The binder covers a surface of a DHHA1 domain-containing protein from Gammaproteobacteria that is built mostly of strands, with a glycine-rich edge, a hydrophobic patch and several basic side chains.

Target sequence: MKRRLVIGGHDVPVASLPYTLTSDAGHLMAQGETFAACYWDTPDGRVFSLRSADEGLDVSEIAKQYGGGGHRNASGFRVPFGHELTK

Starting 94-residue minibinder: QRLRDRIEDFIRELRRFLGRNFSNAGALSVRRLGNLIDLRSTSSEPFEFVFEFIDPRTGRVLSTDDVTVRRGEPVLIEFVDDLRIRPRPRRRNQ

Predicted structure:
């Protein structure tokens, strides 16, 4: 975990990781936070996987703001390169 | 690797659900993008359904995610490995 971004209006920890590692890393990073995010890049954009603890936010509501979704503790979305979250 | 196989299995199940429940299912593309499921439609009629997230030990529905896929507006849903995900028709008044 190297930095933070504002996602859905919340300042959260963010890490670049392969998608196979995002669940465990994301849950660990989410401790004491509203949620945490892991991302990886594809030719079509940056994919974010969000994780929250039970006391954190419903990340499906966050992900829906970006056209994604999932479970309240684990949700995802993609943004195209050039988007604010890719800078 | 095992995660990829489980997602591909779920995608096959989702395609069967869509074919059973929507006459225009051929217009909805379902593809894997890492641990996400990419839904894209060319149909002028939106696809409306729900994902139930189910505790596999008890069979109880823990949460739901309403899904609407409109033409030209892709939707991405994260696959949750430790829960059973079940697609269901969306109820409008319940």
């Amino acid at each position: 975990m190297k930095r933070r971004l504002v996602i859905g209006g919340h300042d959260v920890p963010v890490a670049s990781l392969p998608y196979t590692l995002t669940s465990d890393a994301g849950h660990l990073m989410a401790q004491g936070e509203t949620f945490a995010a892991c991302y990886w890049d594809t030719p079509d954009g940056r994919v974010f996987s969000l994780r929250s603890a039970d006391e954190g936010l419903d990340v499906s509501e966050i992900a829906k703001q970006y056209g994604g979704g999932g479970h309240r503790n684990a949700s995802g979305f993609r943004v195209p390169f050039g988007h604010e979250l890719t800078k | 690797q095992r995660l990829r196989d489980r997602i591909e299995d779920f995608i096959r199940e989702l395609r069967r659900f869509l074919g059973r429940n929507f006459s225009n299912a051929g217009a909805l593309s379902v593809r894997r993008l890492g641990n996400l499921i990419d839904l894209r439609s060319t149909s002028s009629e939106p696809f409306e359904f729900v994902f139930e997230f189910i505790d596999p030990r008890t069979g109880r529905v823990l949460s739901t995610d309403d899904v609407t896929v409109r033409r030209g507006e892709p939707v991405l849903i994260e696959f949750v490995d430790d829960l059973r995900i079940r697609p269901r028709p969306r109820r409008r008044n319940q």

All structures and outcomes here are computed predictions, untested by experiment. Each variant modifies the baseline, the best design so far. Residues belong to the binder unless marked as the target's.

Can you tell me if changing phenylalanine 53 to valine, glutamate 78 to leucine and leucine 83 to glutamate compromises binding?

Result: Yes, predicted binding is severely compromised. In the baseline, Glu78 forms a salt bridge with target Arg51, while Phe53 and Leu83 rest against target His71. The variant cannot be placed reliably, and disruption at either site could be responsible.

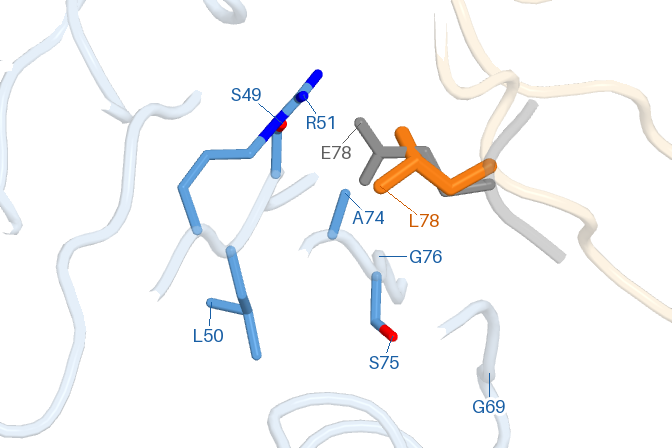
Glutamate 78 to leucine near target Ser49 and Arg51, with the old side chain gray, the new orange and target residues blue. Only one of the repeated predictions is pictured each time, with dashes for its possible hydrogen bonds; the text counts only contacts that most of the models share.

Does changing leucine 36 to glutamine, arginine 40 to aspartate and glutamate 78 to serine make the association less stable?

Result: Yes, the modelled association becomes far less stable, with no dependable arrangement. Aspartate might relieve repulsion between Arg40 and target Arg78, but serine cannot form Glu78's salt bridge, and glutamine puts a polar group where Leu36 meets target Val47.

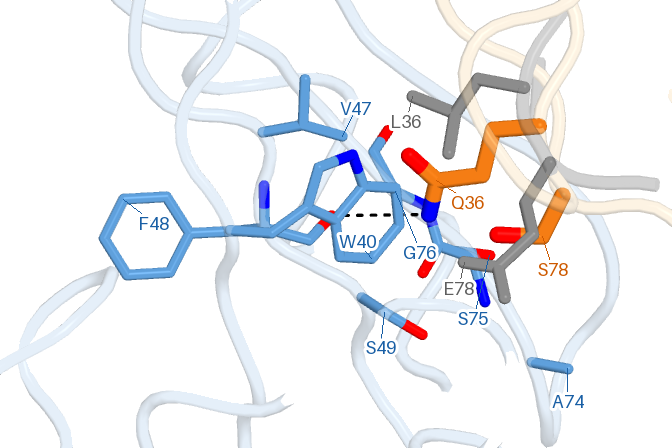
Glutamate 78 to serine and leucine 36 to glutamine, near target Val47 and Ser49.

Should I expect glutamate 8 to arginine and phenylalanine 79 to valine to boost binding?

Result: No, expect a decline. The binder's position becomes uncertain, yet neither original residue steadily touches the target, so contacts do not explain this.

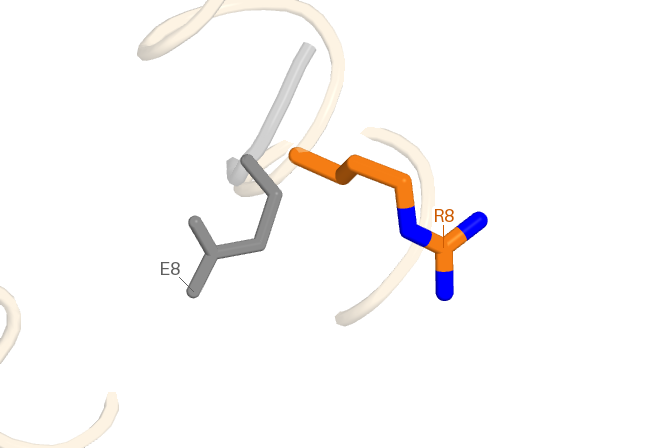
Glutamate 8 to arginine, with no target residue nearby.

Should phenylalanine 53 to tyrosine and glutamate 78 to arginine go into affinity maturation?

Result: No; they are predicted to undermine binding badly. No convincing complex emerges. Arginine plausibly repels Glu78's partner, target Arg51, while tyrosine adds a hydroxyl to the ring that lies against target Gly70 and His71.

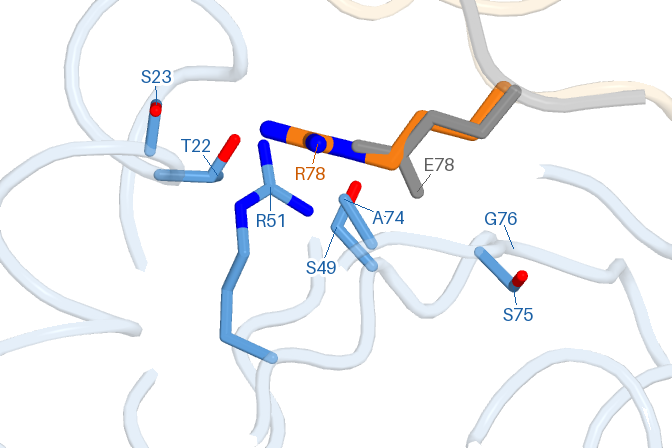
Glutamate 78 to arginine, overlaid on the baseline pose near target Ser49 and Arg51.

How does binding shift, if at all, with glutamate 8 to arginine, leucine 14 to phenylalanine and arginine 15 to glutamine?

Result: Predicted binding shifts sharply upward, and this becomes the baseline. None of these helix positions holds a target contact before or after, so the effect may be indirect, perhaps through the binder's fold. Elsewhere, Asp66 gains a backbone hydrogen bond to target Lys64, Glu78's packing moves from target Ser49 to target Ala74, and Leu33 leaves target Val47.

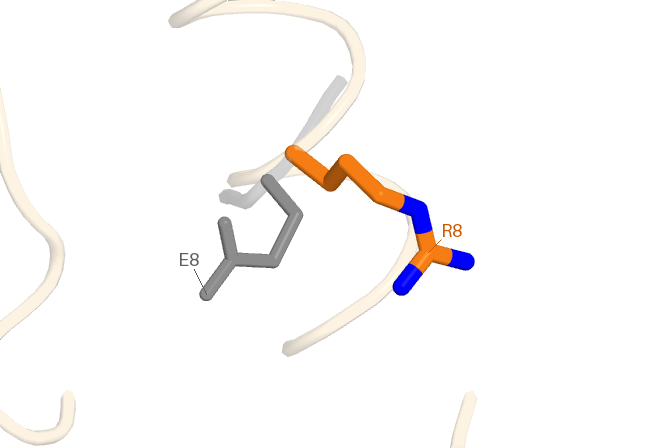
Glutamate 8 to arginine, with no target residue close enough to draw.

Is binding worse or better with aspartate 65 to glutamate and leucine 76 to phenylalanine?

Result: Better, as modelled, and both changes join the baseline. Phe76 keeps the backbone hydrogen bonds to target Gly67 and Gly69 and still lies against target Arg78, whose positive charge may suit an aromatic ring. Glu65 trades aspartate's links to target Lys64 and Gly70 for packing against target Gly69. Neither change can be credited alone.

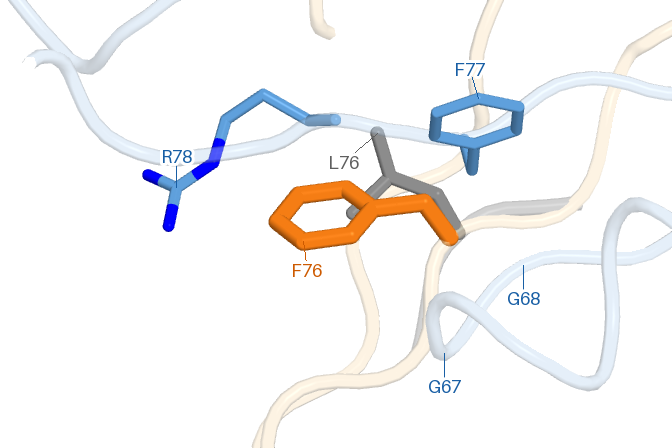
Leucine 76 to phenylalanine, beside target Gly67 and Arg78.

Can you tell me if phenylalanine 53 to tryptophan, leucine 62 to alanine and leucine 83 to phenylalanine compromise binding?

Result: Yes, predicted binding suffers. Both new rings keep contact with target His71, position 62 still only grazes it, and Trp53 adds a hydrogen bond to target Gly70's backbone. However, Ser63 loses its hydrogen bond to target His71, perhaps through crowding.

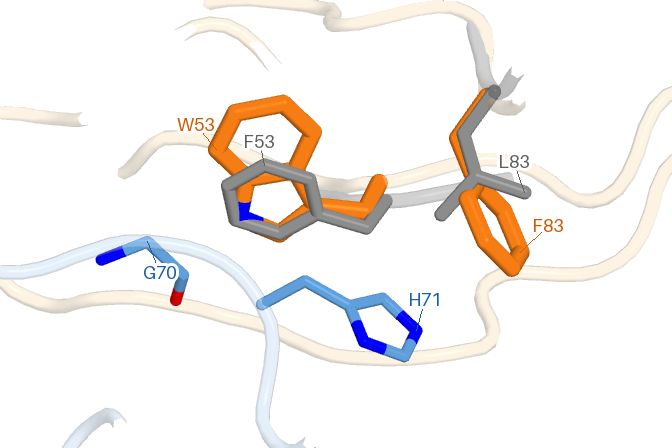
Phenylalanine 53 to tryptophan and leucine 83 to phenylalanine, around target Gly70 and His71.

Do leucine 3 to valine, phenylalanine 76 to leucine and glutamate 78 to threonine destabilize the association?

Result: Yes, computed stability falls steeply, leaving no settled complex. Threonine lacks the charge and reach that Glu78 offers target Arg51. The other changes shrink side chains that touch target Tyr19 and Arg78.

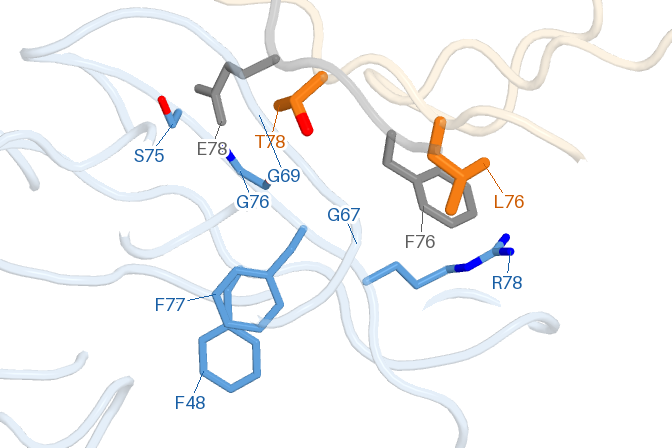
Glutamate 78 to threonine and phenylalanine 76 to leucine, near target Gly69 and Arg78.

Should I expect a boost from leucine 3 to isoleucine, leucine 36 to isoleucine and glutamate 78 to glutamine?

Result: No, expect a large decline. Gln78 preserves hydrogen bonds to target Ser49 and Gly69 but loses the salt bridge to target Arg51 and the bond to target Gly76. Glutamine matches glutamate in size, which suggests that charge matters. Yet Ile36 also loses target Phe77, and Ile3 only brushes target Tyr19.

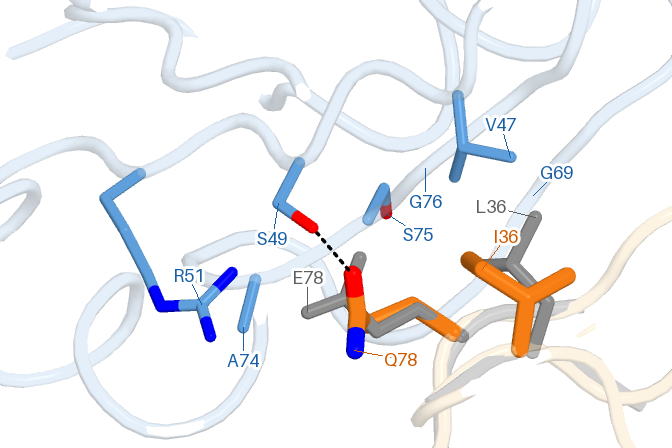
Glutamate 78 to glutamine and leucine 36 to isoleucine, near target Val47 and Arg51.

Do leucine 36 to proline and glutamate 78 to aspartate belong in affinity maturation?

Result: No; they greatly weaken predicted binding, and the binder's placement is unclear. Aspartate keeps the charge but may fall short of target Arg51. Proline, lacking a backbone amide hydrogen, may distort the strand facing target Val47.

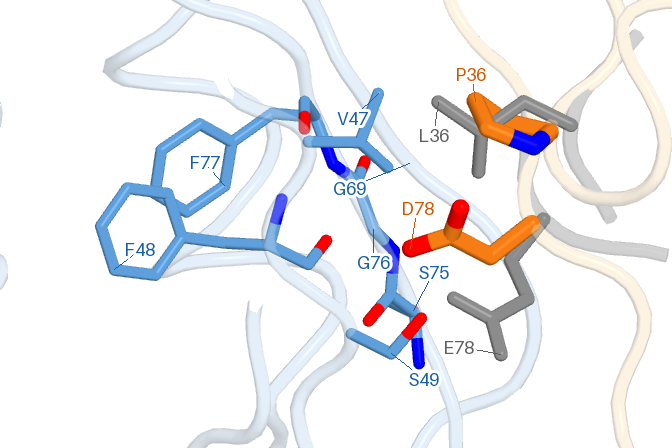
Glutamate 78 to aspartate and leucine 36 to proline, overlaid on the baseline pose near target Val47 and Ser49.

Could you tell me how binding shifts with leucine 33 to valine, aspartate 66 to glutamate and glutamate 78 to asparagine?

Result: It shifts far downward in the model, which finds no trustworthy arrangement. Neutral asparagine cannot replace Glu78's salt bridge, and valine may underfill Leu33's place among target Trp40, Thr42, Val47 and Arg78. Asp66 has only a glancing contact with target Lys64 to lose.

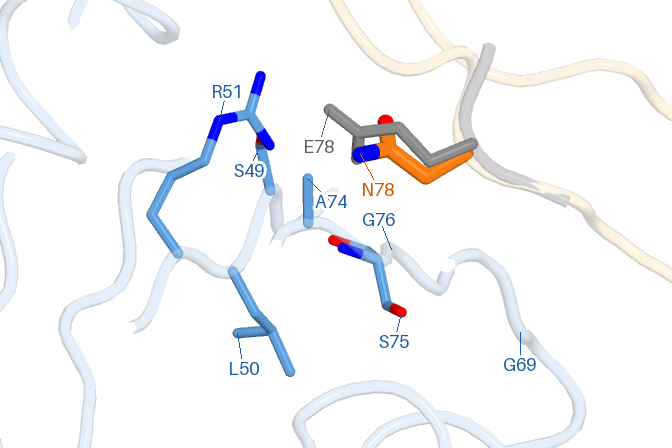
Glutamate 78 to asparagine, near target Ser49 and Arg51.

Is binding worse or better with leucine 36 to phenylalanine, phenylalanine 76 to methionine and glutamate 78 to isoleucine?

Result: Much worse, by prediction, with no well-defined complex. Isoleucine cannot make Glu78's polar side-chain contacts, phenylalanine may crowd target Val47, and methionine removes the ring beside target Arg78.

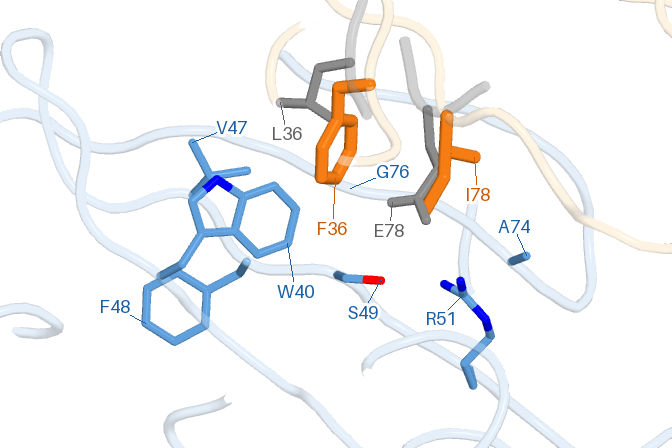
Glutamate 78 to isoleucine and leucine 36 to phenylalanine, near target Val47 and Arg51.

Can you tell me if arginine 40 to alanine and glutamate 78 to arginine compromise binding?

Result: Yes, modelled binding is heavily compromised and the geometry unresolved. Alanine removes a positive charge near target Arg78, but any relief is probably outweighed by introducing one near target Arg51.

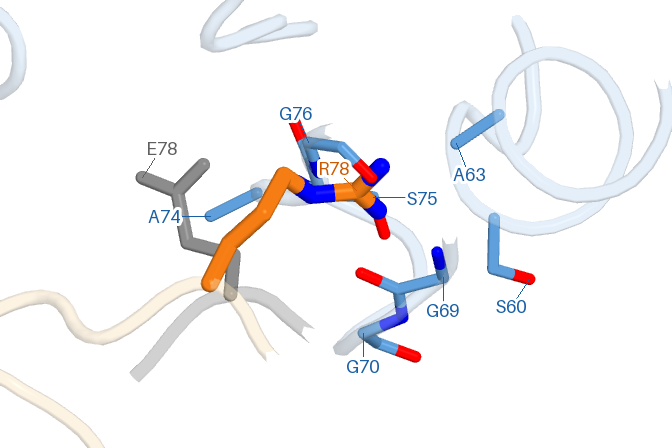
Glutamate 78 to arginine, overlaid on the baseline pose near target Gly69 and Gly76.

Do leucine 3 to isoleucine and leucine 33 to aspartate make the association less stable?

Result: Yes, it is predicted to be far less stable, without a reliable fit. Burying aspartate against target Trp40 and Val47 would likely be costly, even with target Arg78 nearby. Isoleucine may also loosen the contact with target Tyr19.

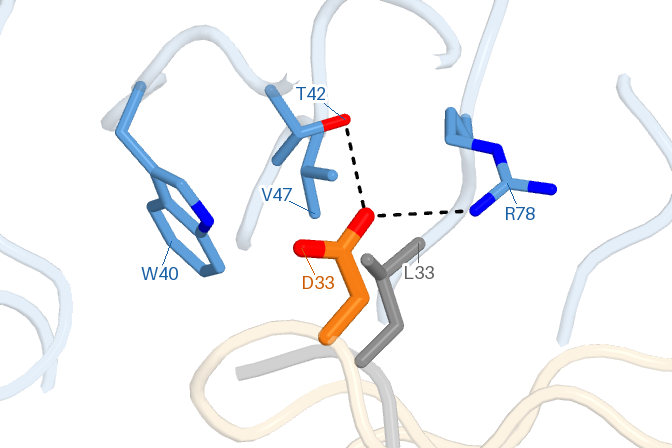
Leucine 33 to aspartate, among target Trp40, Thr42, Val47 and Arg78.

Should I expect leucine 62 to arginine and phenylalanine 76 to methionine to boost binding?

Result: No, expect a steep decline. With the bound structure in doubt, explanations are tentative: methionine offers target Arg78 no aromatic face, and arginine adds charge where Leu62 skims target His71.

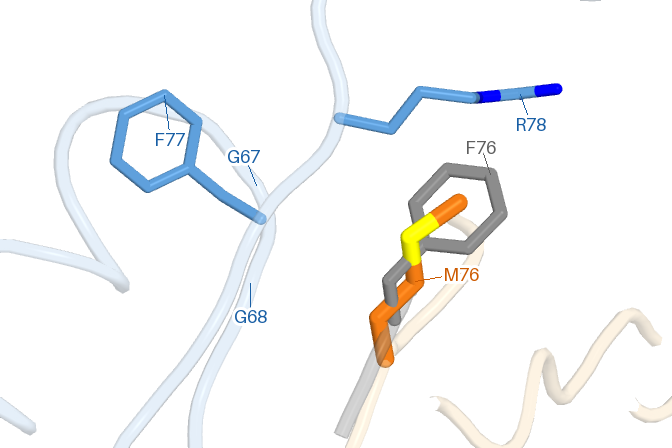
Phenylalanine 76 to methionine, beside target Gly67 and Arg78.

Should arginine 4 to isoleucine, leucine 36 to alanine and isoleucine 77 to valine enter affinity maturation?

Result: No; computed binding drops sharply. Ala36 loses leucine's contacts with target Val47, Gly76 and Phe77, and Val77 no longer holds against target Gly69, suggesting that the shorter side chains leave gaps. Position 4 remains marginal to target Tyr19.

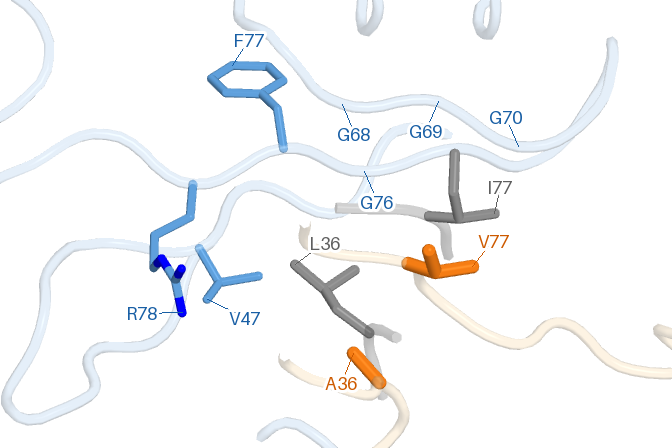
Leucine 36 to alanine and isoleucine 77 to valine, near target Val47, Gly69 and Phe77.

How, if at all, does binding shift with arginine 32 to leucine, leucine 33 to isoleucine and leucine 36 to methionine?

Result: Predicted binding shifts strongly downward. Arg32's hydrogen bond to target Tyr19 disappears, Ile33 retains only target Trp40, and Met36 loses target Phe77. Shape seems to matter here as well as hydrophobicity.

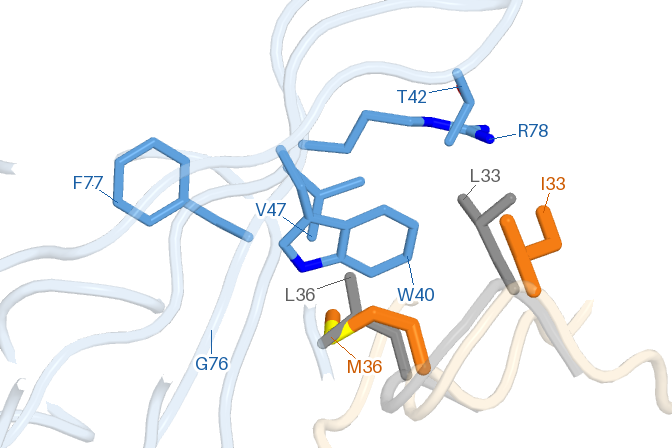
Leucine 36 to methionine and leucine 33 to isoleucine, near target Trp40, Val47 and Phe77.

Is binding worse or better with aspartate 66 to tyrosine, valine 75 to alanine and glutamate 78 to leucine?

Result: Far worse, in the model. Leu78 keeps the backbone pairing with target Gly69 but forfeits the polar links to target Ser49, Arg51 and Gly76. That loss is the likeliest cause, since Asp66 and Val75 scarcely meet the target, although Leu33 also loses much of its packing.

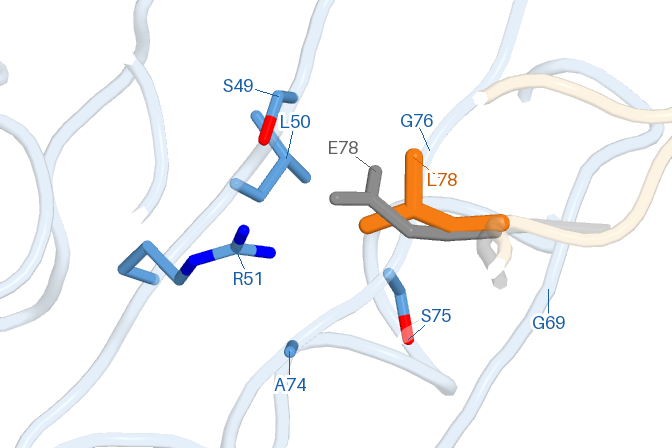
Glutamate 78 to leucine, near target Ser49, Arg51 and Gly69.

The best design overall, predicted to bind far better than the start, carries glutamate 8 to arginine, leucine 14 to phenylalanine, arginine 15 to glutamine, aspartate 65 to glutamate and leucine 76 to phenylalanine. Its interface is modelled with confidence.

Final sequence: QRLRDRIRDFIREFQRFLGRNFSNAGALSVRRLGNLIDLRSTSSEPFEFVFEFIDPRTGRVLSTEDVTVRRGEPVFIEFVDDLRIRPRPRRRNQ

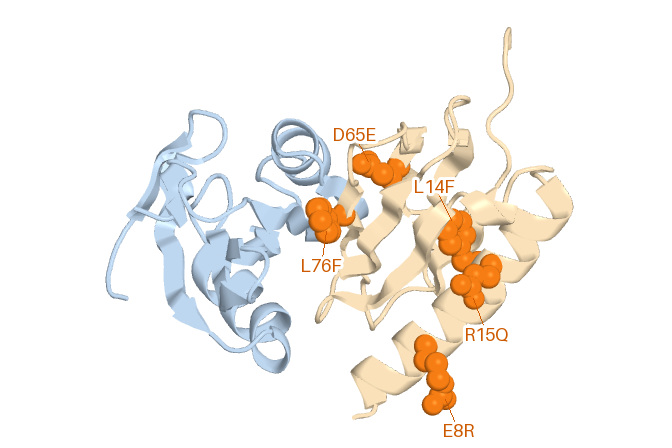
The final complex, with the target pale blue, the binder pale orange and changed side chains as orange spheres.

The predictions favor a binder strand paired with target Gly67 and Gly69, carrying phenylalanine at 76 beside target Arg78 and glutamate at 78 to reach target Ser49 and Arg51. They favor leucines at 33 and 36 on the hydrophobic patch, and keeping Phe53, Ser63 and Leu83 around target His71, with Leu3 and Arg32 at target Tyr19. Helix positions outside the interface can matter too. They disfavor neutral, shorter or positive residues at 78, polar or reshaped replacements for leucines 33 and 36, and bulkier rings around target His71. Because the changes came in groups, each single-position preference remains an inference.